Biochemist: The target is a DUF433 domain-containing protein from a Verrucomicrobiota bacterium.

Target sequence: MQVVEPITHIRRDERGVAWIDDSNTKVIEVAMDHVAYGWNAQEIHAAHPHLSLGAIHAALSYYHDHKVQLDEQMERQLENYRKLRAEAPGQLKRESLEKRLGAK

Starting nanobody, numbered sequentially: EVQLQESGGGLVQAGGSLRLSCAASGSRPRPLEMGWYRQAPGKQREVVAVISIFGRAYYVDSVKGRFTISRDNAKNTVYLQMNSLKPEDTAVYYCNVFFLSRDGFEEWGKGTLVTVSS

This is the structural model for those sequences.
Amino acid sequence: MQVVEPITHIRRDERGVAWIDDSNTKVIEVAMDHVAYGWNAQEIHAAHPHLSLGAIHAALSYYHDHKVQLDEQMERQLENYRKLRAEAPGQLKRESLEKRLGAK
Amino acid sequence: EVQLQESGGGLVQAGGSLRLSCAASGSRPRPLEMGWYRQAPGKQREVVAVISIFGRAYYVDSVKGRFTISRDNAKNTVYLQMNSLKPEDTAVYYCNVFFLSRDGFEEWGKGTLVTVSS
């Protein structure tokens, strides 16, 4: 008889968004770093020192187990950024765009 | 700093083909999106085709079936194969890359002229 050990560090809110521990960091933020930079867990930790390596590994495990859904979510974010860039060509800055979309 | 190296423009007869290339040199991160925009005389710049880091392509309706966008993530290079060219495709074509960095979200190429004669 075996007991299934739950995966720690990852919690979902009522809207289904995956969060890492009590941090203000979403799994998709770690996933974006992984995809965009090709970073492993230690490289991600260097950029997010408030997250433990265990939490980062859990986030990457969650990403790969839900890859189709999370890639599609990132793709939708890219589409939204493209539309905003088209509305204000050459005027957008990272800070302004992040405020408009509520991204962290 | 990211720098863009465009090539492949020129003069071609209607029905002909051209292949545009744009290499994004510099550093990480990899561009999340790469693409091509164009501007004809007297018109606003418009999207032609974009391709995400995940490989999903988007095309303006007027080029669907004739243009194919692709990218090589290892080389940070985007390609636009333009077939069955029409005089209406005449424009300056600009490479565009979108990425997240503290210095900005995007870079533009200087543009390459494509002229399609009848």

Structural biologist: All the structures and outcomes here are computed by a prediction model, not measured, and real binding may differ.

Biochemist: What happens with R30L, L32F, E33R and F105Y in the nanobody?

Structural biologist: The modelled interaction gets much weaker, with no reliable placement on the target. Originally, CDR1's Arg30 hydrogen-bonds to the target's Val35 and Ala36 backbone, Leu32 meets its Leu78, and Glu33 pairs with its Arg82 and Arg85. CDR3's Phe105 lies along target residues 92–94 and Leu97. Reversing the charge at 33 could cause repulsion, but the four changes can't be separated.

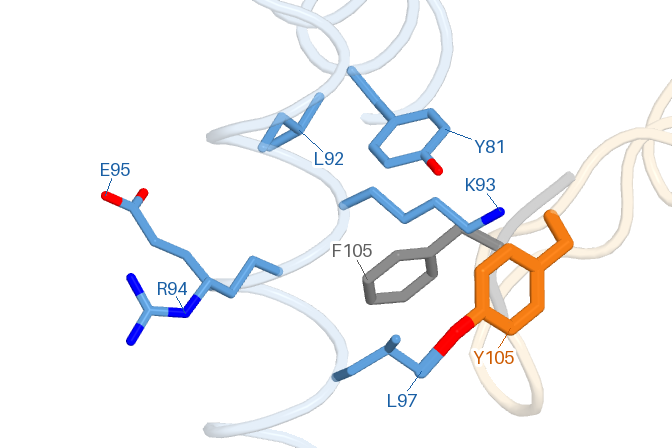
F105Y near the target's Leu92, Arg94 and Leu97, with the old side chain gray, the new one orange and target residues blue. These views use one predicted model apiece and draw its polar contacts as dashes; only those that persist from model to model count as bonds in the text.

Biochemist: And F54R, R56K, N96D and F98S?

Structural biologist: They are predicted to be strongly deleterious, leaving no dependable complex. In the starting design, CDR2's Phe54 covers the target's Val35, Asp71, Met74 and Leu78, while Arg56 pairs with its Glu72. CDR3's Phe98 meets the target's Tyr81, Arg85 and Leu97, and Asn96 only grazes Arg85. Losing both aromatic rings plausibly removes much of the hydrophobic contact.

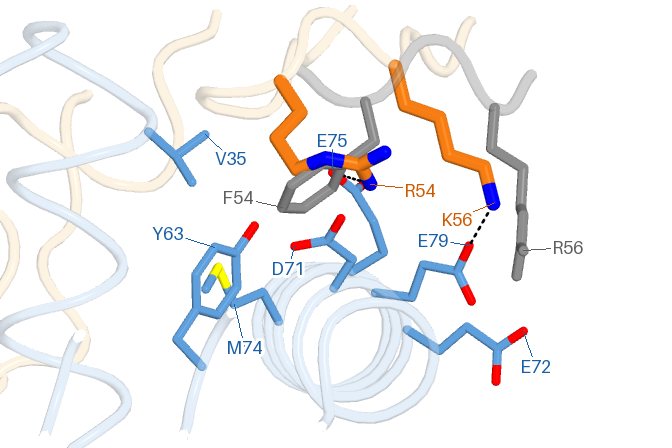
F54R and R56K beside the target's Val35, Asp71, Glu72 and Met74.

Biochemist: What about E106H in CDR3?

Structural biologist: The modelled interaction weakens. Glu106 brushes the target's Arg85 and Gly90, and histidine brushes only Arg85. Elsewhere, the binder's Glu33 gains contact with Leu78 and Arg82, while its Phe54 leaves Leu78. A negative charge may suit the neighborhood of Arg85, even without close pairing.

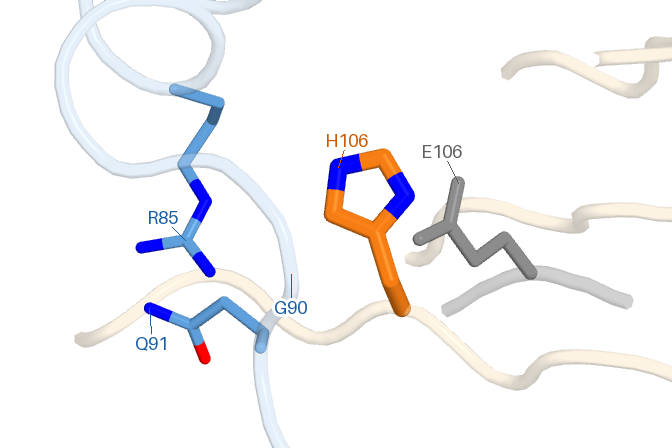
E106H with the target's Arg85, Gly90 and Gln91.

Biochemist: How do F54Y, R56H, F105R and E106R fare?

Structural biologist: The prediction is strongly deleterious, and the binder's position becomes uncertain. The changes disturb Phe54's hydrophobic seat, Arg56's salt bridge and Phe105's contact with the target's leucines. They also put two positive charges near its Arg85 and Arg94. Any of these could contribute.

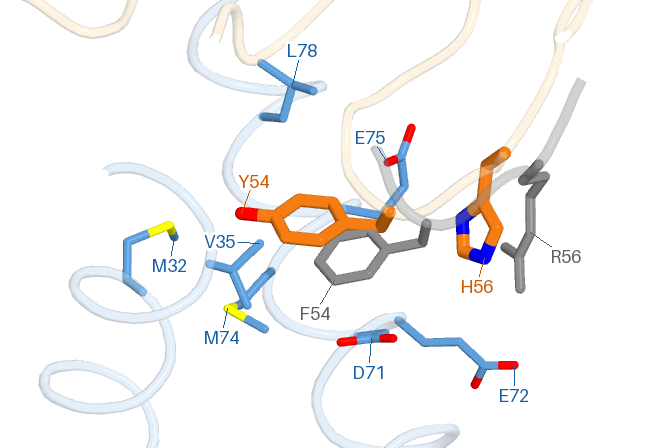
F54Y and R56H near the target's Val35, Glu72, Met74 and Glu75.

Biochemist: What does E33L do in CDR1?

Structural biologist: It strengthens the modelled interaction and becomes the working design. The salt bridges to the target's Arg82 and Arg85 give way to leucine nestling against its Leu78 and Tyr81. The binder shifts, with Phe98 leaving Arg85 and Phe105 leaving Lys93 and Leu97. Exposed salt bridges compete with water, so covering this hydrophobic face of the helix may be worth more.

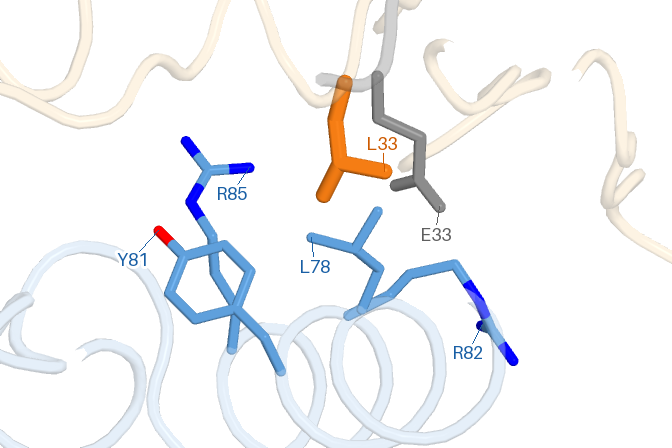
E33L among the target's Leu78, Tyr81, Arg82 and Arg85.

Biochemist: And S52R in CDR2?

Structural biologist: That is predicted to be highly deleterious, with no trustworthy docking. Ser52 hydrogen-bonds to the target's Glu75. Arginine offers a complementary charge, but is probably too long for a space that serine already spans.

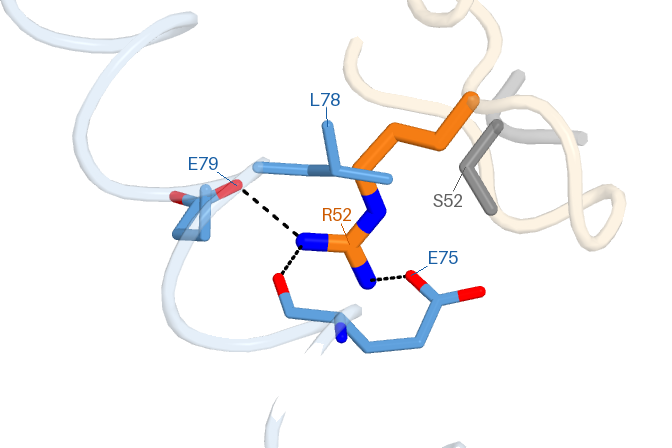
S52R near the target's Glu75, Leu78 and Glu79.

Biochemist: How does L33I compare?

Structural biologist: The modelled interaction gets weaker. Isoleucine keeps the target's Leu78 but trades Tyr81 for Arg82. The binder moves, and its Arg56 loses the salt bridge to Glu72. Isoleucine branches closer to the backbone than leucine, so shape seems to matter alongside hydrophobicity.

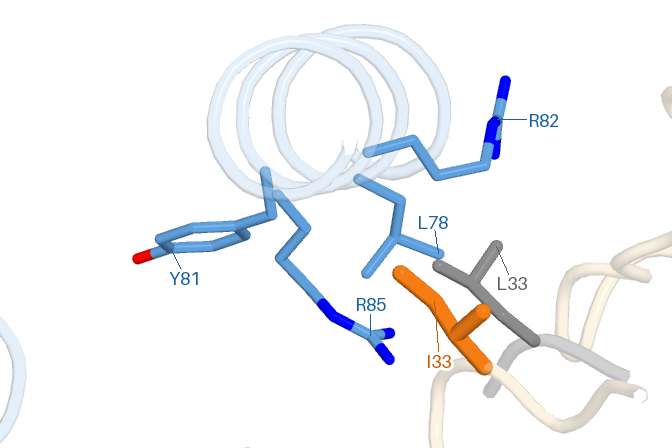
L33I with the target's Leu78, Tyr81 and Arg82.

Biochemist: What comes of R30K with Y58F?

Structural biologist: The pair is predicted to be beneficial, and both join the working design. Lys30 keeps the backbone hydrogen bond to the target's Ala36, and CDR2's Phe58 rests against its Arg82 as tyrosine did. The binder's Arg56 gains a salt bridge to Glu75. That may help, but the unchanged contacts at 30 and 58 don't reveal which change matters.

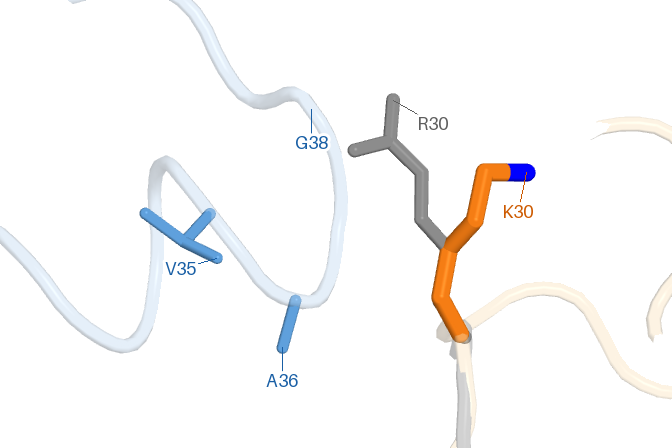
R30K beside the target's Val35, Ala36 and Gly38.

Biochemist: And F98L with D103Y, both in CDR3?

Structural biologist: They are predicted to be about neutral, and the working design stays as it is. Leu98 retains the target's Tyr81 and swaps Leu101 for Leu97. Asp103 has no steady partner, and tyrosine only skims Arg94. The binder's Ile53 and Phe54 pick up Ala36 and Leu78, respectively. Another hydrophobic side chain appears tolerable at 98, at least in this pairing.

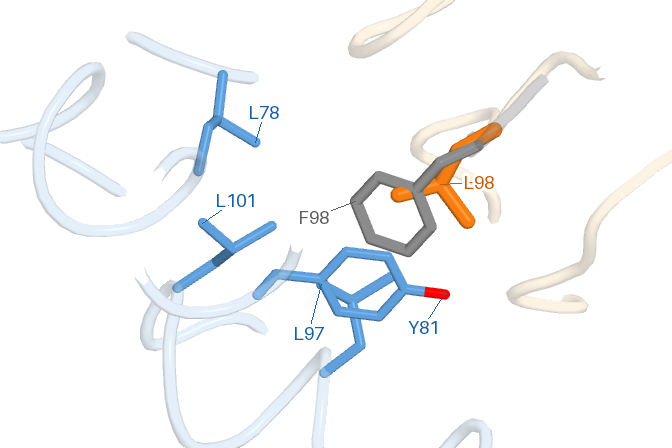
F98L among the target's Tyr81, Leu97 and Leu101.

Biochemist: What about L33R?

Structural biologist: The modelled interaction is far weaker, and no credible arrangement emerges. Leucine's fit against the target's Leu78 and Tyr81 is given up for a positive charge near its Arg82 and Arg85. Both poor packing and repulsion seem likely.

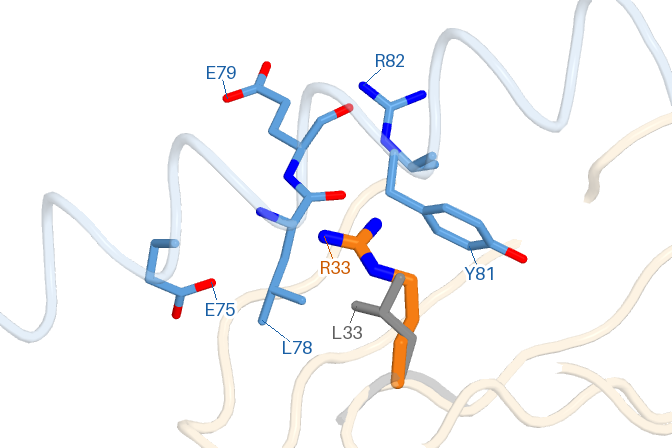
L33R laid onto the earlier design's pose, near the target's Leu78, Tyr81 and Arg82.

Biochemist: How does I53P in CDR2 turn out?

Structural biologist: It is predicted to be severely deleterious. Ile53 touches the target's Val35, whereas proline meets Leu78 in a shifted complex. CDR1 gains contacts with the target's Tyr37, Trp39 and Arg82, but the binder's Lys30 and Glu106 lose hydrogen bonds to Ala36 and Tyr81, and its Arg56 parts from Glu72. Proline's constrained backbone may reshape the loop.

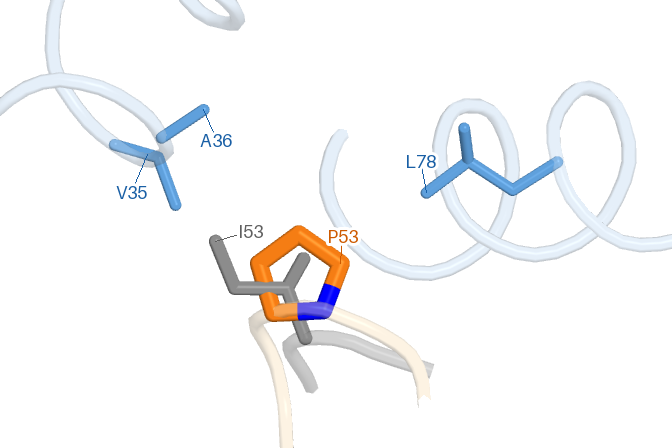
I53P with the target's Val35, Ala36 and Leu78.

Biochemist: And R28K, L33D, F58K and R102V?

Structural biologist: Together they greatly weaken the modelled interaction. Asp33 pairs with the target's Arg82 but abandons Leu78 and Tyr81, and Lys58 leaves Arg82, scarcely reaching Glu79. Lys28 turns a faint contact with Tyr37 into a hydrogen bond to its backbone, while Val102, replacing an unengaged arginine, grazes Arg94. The binder shifts, losing links to Glu75 and Tyr81. The new polar contacts apparently can't repay these losses.

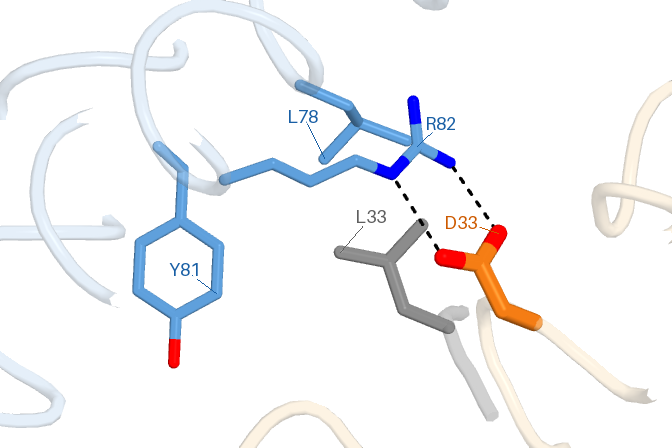
L33D beside the target's Leu78, Tyr81 and Arg82.

Biochemist: What about K30R with F54D?

Structural biologist: The predicted effect is strongly deleterious, with no convincing bound position. Arg30 made the same backbone bond as Lys30 in earlier designs, so suspicion falls on Asp54. It replaces a ring lying against the target's Val35, Asp71, Met74 and Glu75, and brings negative charge toward two acids.

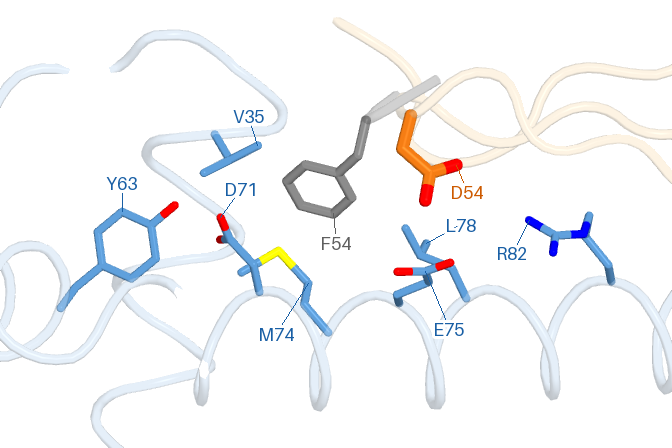
F54D near the target's Val35, Asp71, Met74 and Glu75.

Biochemist: How about R28K, P29S, F99L and S101D?

Structural biologist: The modelled interaction gets stronger, and all four enter the working design. In CDR3, Asp101 hydrogen-bonds to the target's Tyr37, whereas serine made a backbone hydrogen bond with Arg94. In CDR1, Ser29 keeps proline's contacts with Ala36 and Tyr37, and Lys28 brushes Tyr37 as arginine did. Position 99 has no steady partner either way. The new bond could explain the gain, but no variant isolates it.

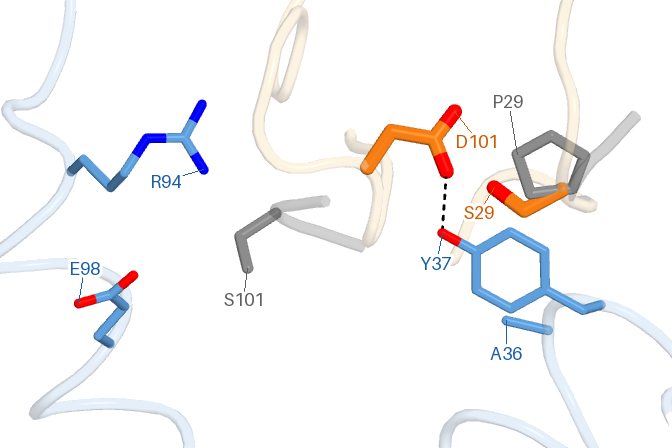
S101D and P29S with the target's Ala36, Tyr37 and Arg94.

Biochemist: And F54R with R102S?

Structural biologist: These are predicted to be very deleterious, and the complex is no longer well defined. Arg102 has a backbone hydrogen bond with the target's Arg94, which serine could in principle keep. Losing Phe54 is the likelier cause: despite the nearby acids, arginine may be a poor cover for the target's Val35 and Met74.

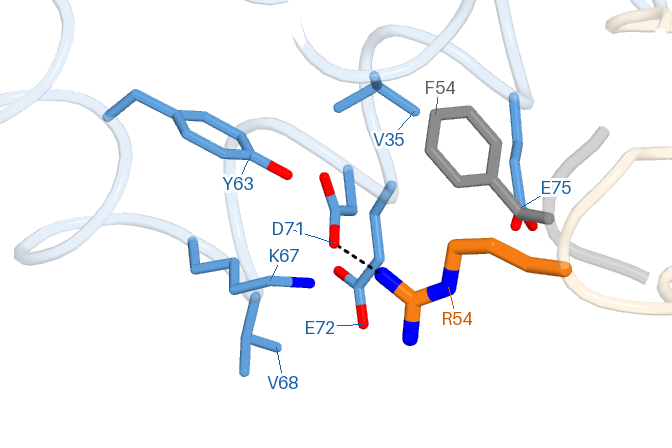
F54R beside the target's Val35, Asp71, Glu72 and Glu75.

Biochemist: What happens with S29L, F58E, D101Y and E106D?

Structural biologist: The modelled interaction becomes much weaker. Leu29 keeps the target's Tyr37 but loses Ala36, and Tyr101 forfeits the hydrogen bond to Tyr37. Glu58 makes a salt bridge to Arg82 in place of the ring's contact. The shorter Asp106 still pairs with Arg85 but no longer bonds to Tyr81. The binder shifts, and its Arg56 loses both salt bridges. The blame may well be shared.

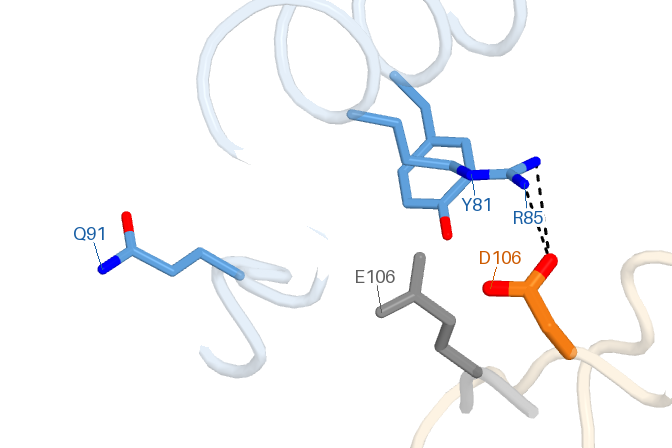
E106D with the target's Tyr81, Arg85 and Gln91.

Biochemist: Which design is best overall?

Structural biologist: The one carrying R28K, P29S, R30K, E33L, Y58F, F99L and S101D. Its modelled interaction is far stronger than the starting design's, and the interface is predicted with confidence.

Its sequence: EVQLQESGGGLVQAGGSLRLSCAASGSKSKPLLMGWYRQAPGKQREVVAVISIFGRAFYVDSVKGRFTISRDNAKNTVYLQMNSLKPEDTAVYYCNVFLLDRDGFEEWGKGTLVTVSS

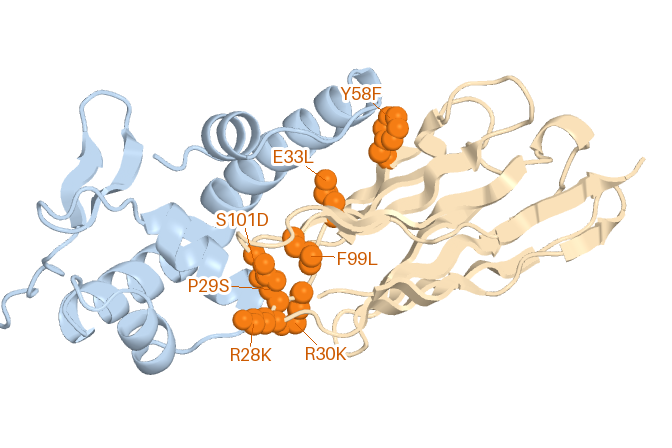
The whole final complex, with the target pale blue, the binder pale orange and side chains that differ from the start as orange spheres.

Biochemist: So what does this target want from a binder?

Structural biologist: The predictions favor hydrophobic side chains against its helices. The clearest case is leucine at binder position 33, meeting the target's Leu78 and Tyr81. Ile53 and Phe54 cover its Val35, with the ring also reaching Met74, while Phe98 and Phe105 engage the patch around its Leu97. Every variant replacing Phe54 fares badly, though always alongside other changes.

Around that core, the favored design has a small hydrogen-bonding Ser52 for the target's Glu75, Arg56 for its Glu72 and Glu75, and Phe58 against its Arg82. The binder's Asp101 bonds to Tyr37, its Glu106 reaches both Tyr81 and Arg85, and the backbone at position 30 holds Ala36.

The predictions argue against charge or isoleucine at 33, arginine at 52, proline at 53, histidine at 106, and probably charge at 54. Here, trading a hydrophobic contact for a salt bridge tends to accompany weaker predicted binding.